Scientist: An isoleucine on a helix of the bacterial Regulator of ribonuclease activity A sits at the centre of this site, with several side chains of our 63-residue minibinder against it.

The target is: MEVKKVKGFTQEESFKMYIAQVERAQRTKKALPYFILSRGPALNPCPVHRKNEGLVLPVDDLYWIDFPMRKQPECKCRVRGLSIREYERIKQQGTQDPDAPQTLDEKGNPTGLKEKRYIPIKEKPIL

The starting binder is: SRSREDYLRLAFSEYFGDPEKGELALRLWRRDPRSFEERLRESPDFSGDLREAVDEALREAAQ

The two are predicted to dock like this:
């Protein structure tokens, strides 16, 4: 099935979207001063970012340049902007565990949604 | 402006080791130069010959 080809972006397009996202974040950093790193839609950890899932850093941290999202084809990782309020909440509660099992429907089939399981955020990259 | 941005682009590409990362760095620097330079100077890796090259590029750009 070629569903990914119909809806997907090329690797270069995907990486350019990340570049644009990081640049735009500089203009809005008073409202959304942090990024959080997530595995995104990938089932498996990205080899570049696997140790840093749940990492939160200011949007102008050099990490986002040194270890950019989706520069390599096997990387589907994403960043999401966080307000100070969201940052304080996830600092307290943690963030979604990317390895949490999927919820099951009434028939026992996976729903595609992960169980709510929280892990602590990271505030320093593991290099 | 050409000399400033050309020097910074090269210095950033050398520092980050990749022309695409260097270009991203240049874009971030354009958007908020004071904040970006502060991040660079706070980095433990920003030292020695690389720091001198970036500082020289900034001096060249100021002329």
């Amino acid at each position: 099935m070629e569903v990914k080809k119909v809806k997907g972006f090329t690797q270069e397009e995907s990486f350019k979207m990340y570049i644009a996202q990081v640049e735009r974040a500089q203009r809005t950093k008073k409202a959304l001063p942090y990024f959080i790193l997530s595995r995104g839609p990938a089932l498996n950890p990205c080899p570049v970012h696997r140790k840093n899932e749940g990492l939160v850093l200011p949007v102008d941290d050099l990490y986002w340049i040194d270890f950019p999202m989706r520069k390599q084809p096997e990387c589907k990782c994403r960043v999401r902007g966080l307000s100070i309020r969201e940052y304080e909440r996830i600092k307290q509660q943690g963030t979604q565990d990317p390895d949490a099992p999927q919820t099951l429907d009434e028939k026992g089939n996976p729903t595609g949604l992960k169980e709510k399981r929280y892990i602590p955020i990271k505030e320093k990259p593991i290099l | 402006s050409r000399s400033r941005e050309d020097y910074l682009r090269l210095a950033f590409s050398e520092y980050f080791g990749d022309p695409e990362k260097g270009e991203l760095a240049l874009r971030l620097w354009r958007r908020d130069p004071r904040s970006f330079e502060e991040r660079l100077r706070e980095s433990p890796d920003f030292s020695g010959d690389l720091r001198e090259a970036v500082d020289e590029a900034l001096r060249e750009a100021a002329q």

How are candidates judged?

Colleague: Structures and binding changes alike are computed, with nothing measured in a lab. Each candidate adds mutations to the best binder so far, the reference, and is compared with it.

Scientist: What does L24F/R31I/D45Y do?

Colleague: It ranks better and becomes the reference. On helix 2, F24 keeps leucine's contacts with target I19, V22 and I65 and adds Y18. I31 removes a positive charge beside target R27, packing there and on E23 and Q26. Loop residue Y45 newly reaches target P125 and L127. Fuller packing and less repulsion may both help, but no mutation is isolated.

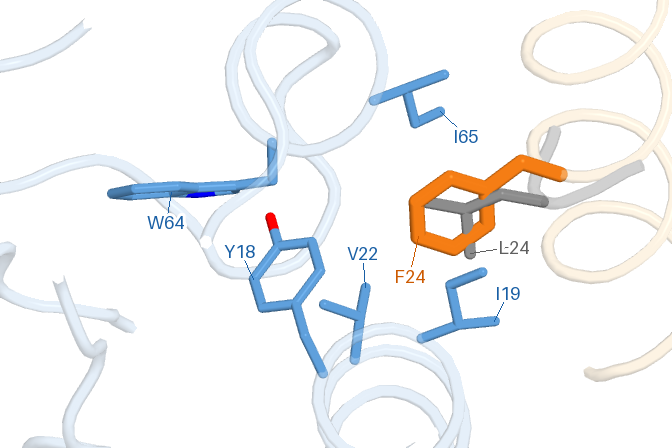
L24F, with the old side chain gray, the new one orange, and target Y18, I19, V22 and I65 blue. The close-ups each come from a single predicted structure, whose polar contacts are dashed; the description keeps to bonds found in a majority of the models.

Scientist: And L28K/R39K?

Colleague: It scores far below the reference, with no reliable placement on the target. L28, on helix 2, lies against target V22 and I65, where burying a charge is probably costly. On helix 3, lysine may also imitate R39's salt bridge to target D60 poorly.

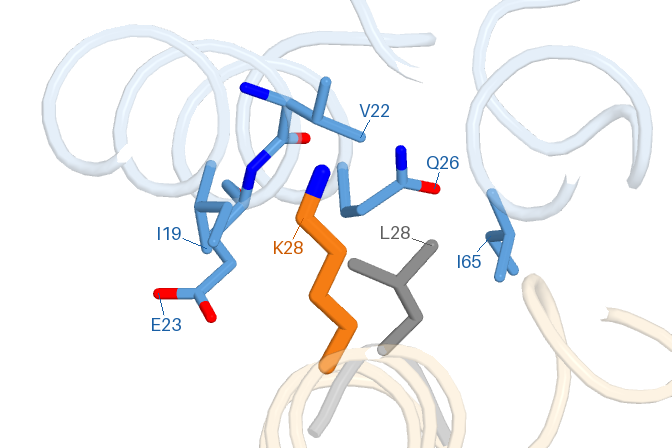
L28K beside target V22, E23, Q26 and I65.

Scientist: How does F16N/I31R/Y45M fare?

Colleague: It ranks far worse. On helix 1, F16 packs against target I65 and D66, whereas N16 only grazes D66. R31 gains a salt bridge to target E23 but again crowds the positive R27. M45 keeps target L127 and exchanges P125 for D66 and F67. The gains apparently fail to offset the losses.

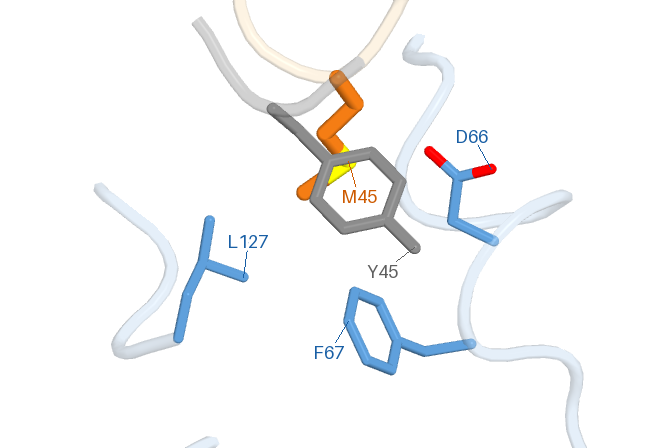
Y45M with target D66, F67 and L127.

Scientist: What about D18W/E20F/R27G?

Colleague: It falls far below the reference, and its position is uncertain. Three salt bridges lose their binder partners: loop D18 and helix 2's E20 pair with target K71, and binder R27 with target E23. Glycine may also loosen the helix.

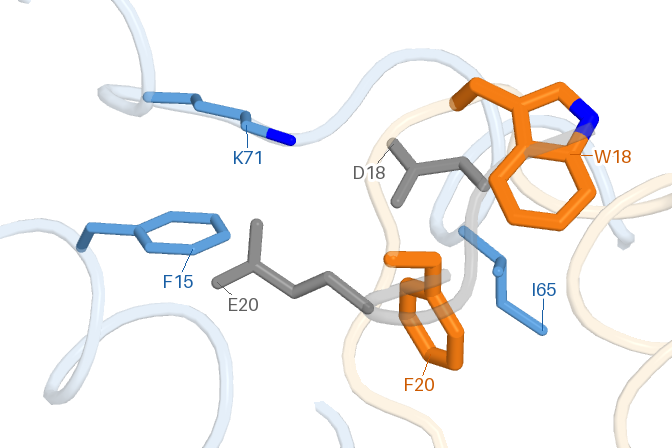
E20F and D18W near target F15, I65 and K71.

Scientist: Where does F16A/K21F rank?

Colleague: Far worse, without a dependable pose. Alanine has little of F16's reach toward target I65. On helix 2, phenylalanine cannot supply K21's salt bridge to target D66 or its hydrogen bond to that residue's backbone.

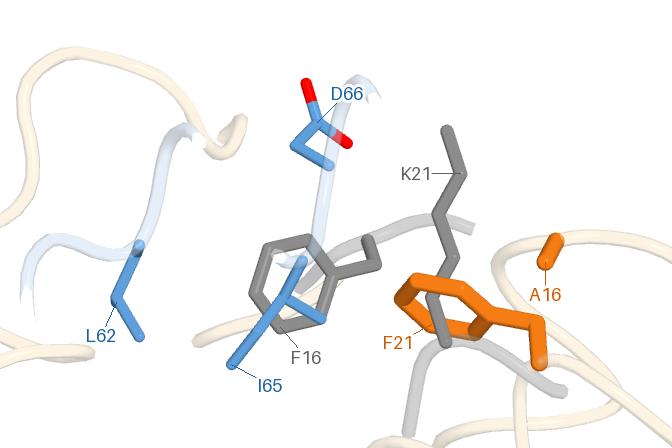
K21F and F16A with target L62, I65 and D66.

Scientist: And F16N/R27L/I31D?

Colleague: That scores far below, with no clear docking. It removes the F16 ring and binder R27's bridge to target E23, and substitutes an acid for the isoleucine touching that glutamate, plausibly causing repulsion.

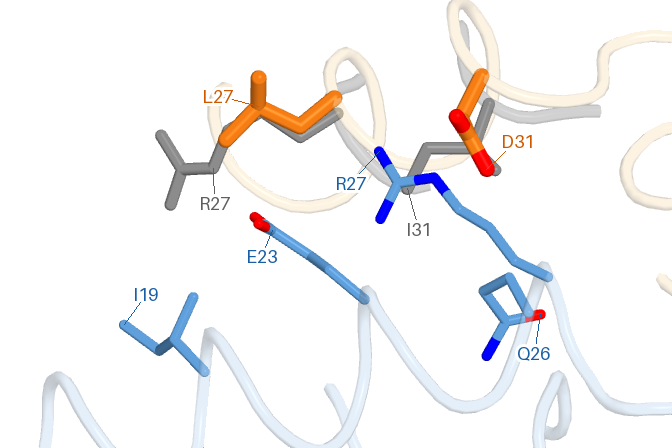
I31D and R27L beside target E23, Q26 and R27.

Scientist: What happens with F16R/F24R/Y45D?

Colleague: It ranks far worse, and the prediction settles on no pose. Three packing aromatics become charged. Arginine seems especially unsuited to F24's nonpolar surroundings of target I19, V22 and I65.

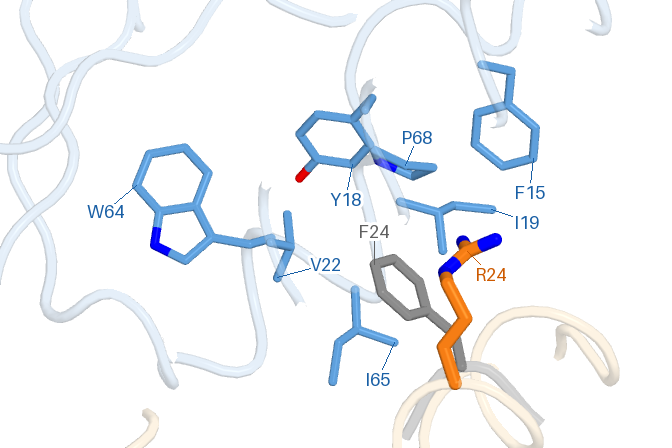
F24R among target Y18, I19, V22 and I65.

Scientist: How about E20L/L28P?

Colleague: It lands far below the reference, with its placement unresolved. Leucine cannot keep E20's bridge to target K71. Proline lacks a backbone amide hydrogen and probably distorts helix 2 where it meets target V22 and I65.

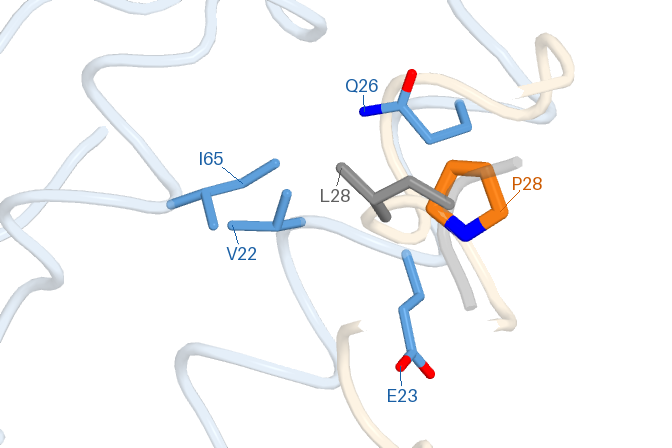
L28P with target V22, E23, Q26 and I65.

Scientist: What comes of E20V/I31N/F36Y?

Colleague: A far worse rank. V20 loses the bridge to target K71, and N31 merely brushes target Q26. On helix 3, Y36 keeps target L62 but touches D60 instead of I65, perhaps because its hydroxyl prefers polar company.

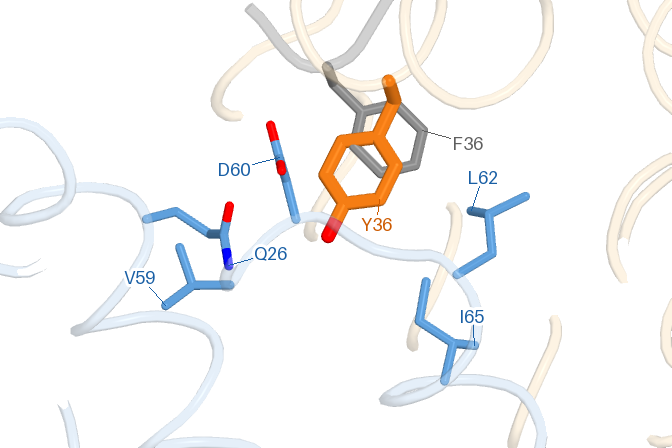
F36Y near target D60, L62 and I65.

Scientist: And L28F/I31Y/R39T?

Colleague: It scores far below and has no trustworthy pose. The two rings may be too bulky where L28 and I31 fit against target E23 and Q26, and threonine lacks R39's reach and charge for target D60.

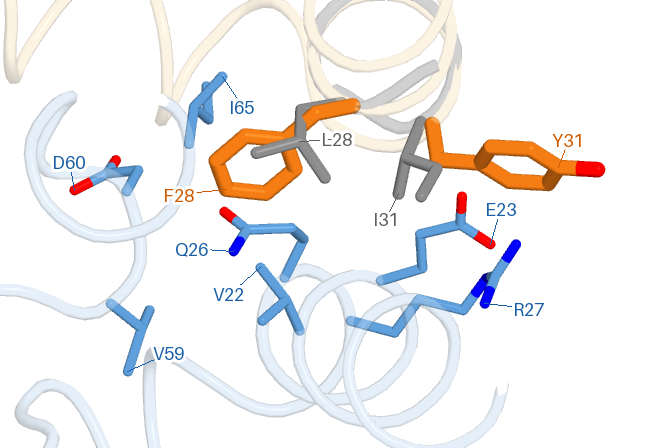
L28F and I31Y beside target V22, E23, Q26 and R27.

Scientist: How does K21R/L58I compare?

Colleague: It scores above the reference, so both mutations carry forward. R21 gives up lysine's salt bridge to target D66 but hydrogen-bonds to the backbones of both I65 and D66. Arginine's multiple donors may suit those carbonyls, despite the positive target K71 nearby. Position 58, on helix 4, has no steady target contact before or after, so contacts cannot explain any part it plays.

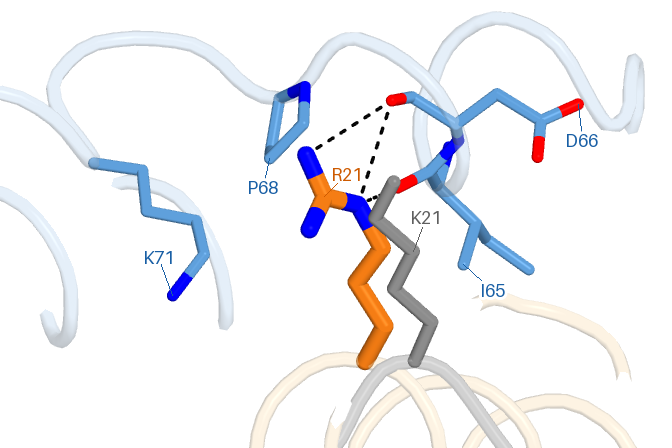
K21R with target I65, D66, P68 and K71.

Scientist: What does L28G/I31V give?

Colleague: It ranks far worse, with no convincing placement. Both helix 2 side chains shrink, probably uncovering target V22 and I65 and thinning the packing near Q26. Glycine also favors helices poorly.

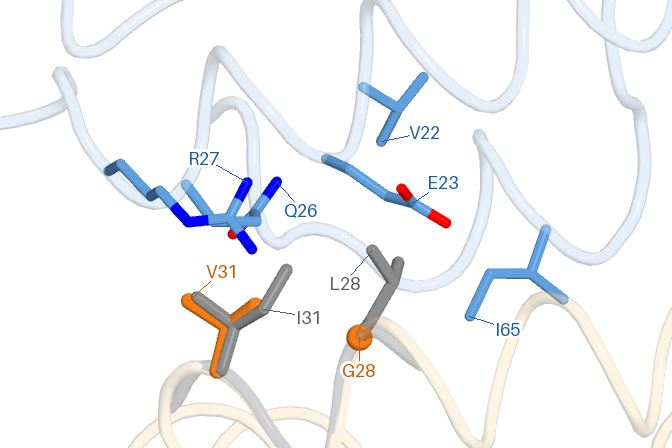
L28G and I31V near target V22, Q26, R27 and I65.

Scientist: And F16R/R39N/S43V?

Colleague: Far below the reference, and the docking is uncertain. A charge replaces the ring against target I65, and asparagine cannot form R39's salt bridge to target D60. Loop residue S43 only skims target L62, so valine's part is unclear.

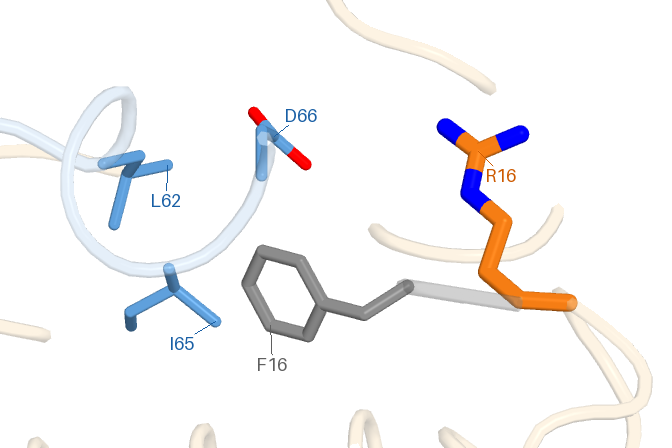
F16R beside target L62, I65 and D66.

Scientist: What about F24H/L28M?

Colleague: It ranks far worse. H24 keeps target I19 and V22 but loses Y18 and I65. M28 retains target V22 and I65, trading E23 for Q26. The smaller, more polar ring looks the likelier cause, though the two change together.

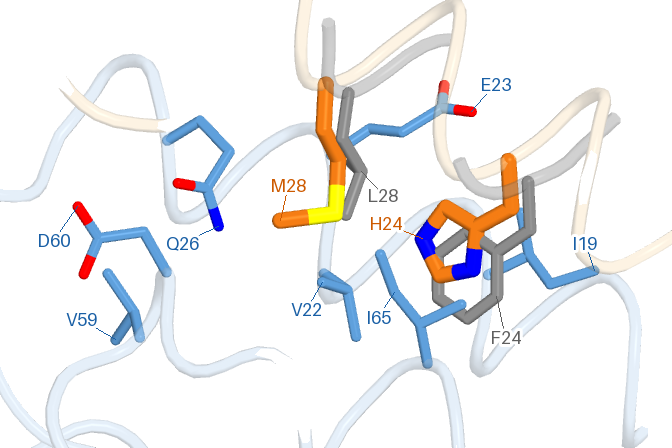
F24H and L28M with target I19, V22, Q26 and I65.

Scientist: Where does F24E/R39Y score?

Colleague: Far below, with no reliable pose. Glutamate would bring a charge into the target's nonpolar patch around V22, and tyrosine removes the positive partner of target D60.

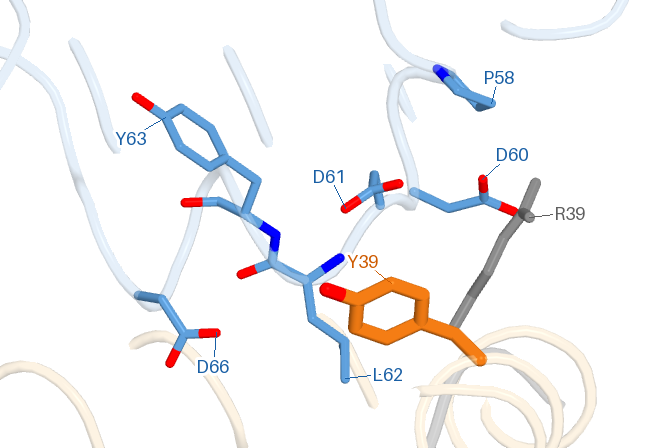
R39Y near target P58, D60 and L62.

Scientist: And F12L/E38R/F46Y?

Colleague: It ranks better and is the new reference. None of the old residues touches the target steadily. Now R38, on helix 3, forms a salt bridge with target D60, and loop residue Y46 hydrogen-bonds to target D66. A cation and a hydroxyl plausibly suit these acids. L12, on helix 1, gains no steady contact, leaving its role unexplained.

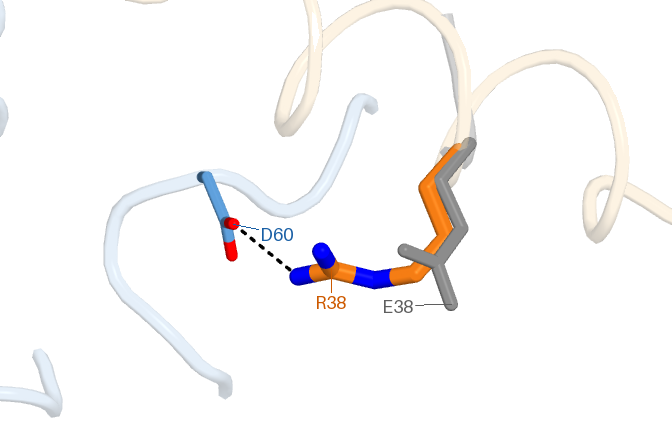
E38R with target D60.

Scientist: How does F16Y/D18Q/D32E do?

Colleague: It scores far below, and no pose is dependable. The new hydroxyl may fit badly against target L62 and I65, or the longer glutamate may upset loop residue D32's bridge to target K29. D18 hardly touches target K71 in this reference. The contacts leave so large a drop unexplained.

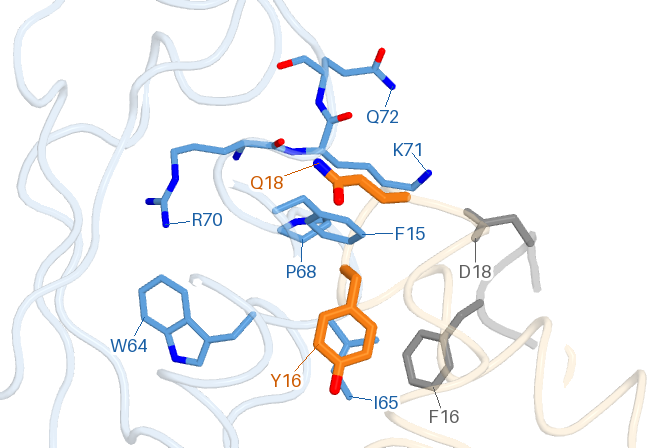
F16Y and D18Q near target I65, P68 and K71.

Scientist: And F16L/F24L/I31R?

Colleague: It ranks far worse. L16 keeps only target I65, losing L62 and D66. L24 gains target E23 but loses Y18 and I65, and R31 loses E23. Leucine is hydrophobic too, but seems unable to cover what the rings do.

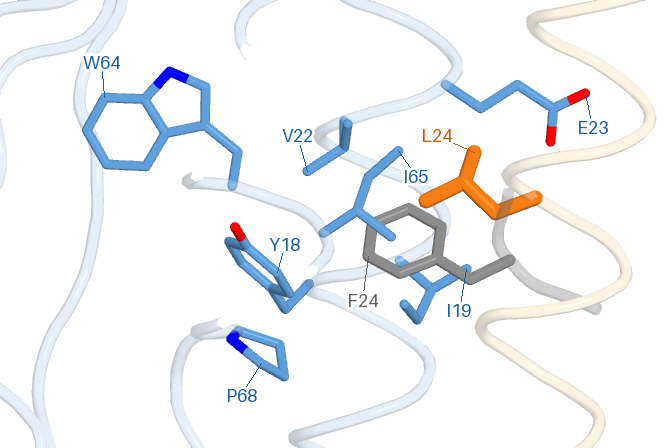
F24L among target Y18, I19, V22 and I65.

Scientist: Which design is best overall?

Colleague: The one combining L24F/R31I/D45Y, K21R/L58I and F12L/E38R/F46Y. It ranks far better than the start, with a confidently predicted interface.

Its sequence is: SRSREDYLRLALSEYFGDPERGEFALRLWRIDPRSFERRLRESPYYSGDLREAVDEAIREAAQ

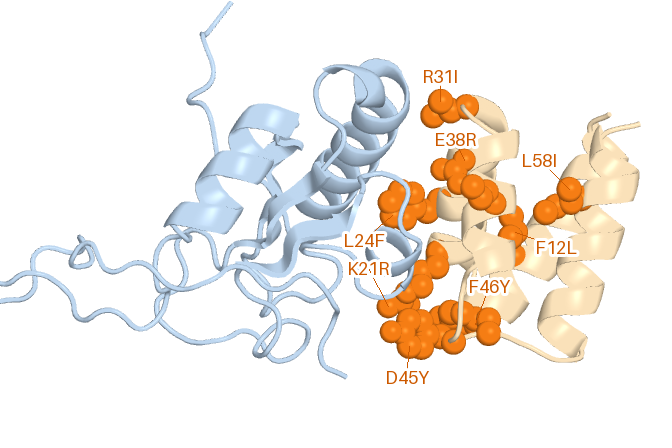
The final complex, with the target pale blue, the binder pale orange and side chains that differ from the start as orange spheres.

Scientist: So what does this target want from a binder?

Colleague: The mutations come in groups, so individual preferences are inferences. The predictions favor a hydrophobic centre: binder F16 over target L62 and I65, F24 against target Y18, I19, V22 and I65, and medium aliphatic side chains, L28 and I31, along the target helix from V22 to R27. Binder F36 and L40 add cover on target L62.

Around that centre they favor matched polar partners. Binder R21 donates hydrogen bonds to the target backbone at I65 and D66, R38 and R39 pair with target D60, and Y46 bonds to target D66. Binder E20, R27 and D32 meet target K71, E23 and K29, respectively.

The predictions argue against charged, polar or smaller residues at binder positions 16 and 24, against glycine, proline, charge or extra bulk at 28, and against stripping away the surrounding salt bridges. Even conservative swaps in the centre appear in candidates that rank far worse, so shape seems to matter along with hydrophobicity.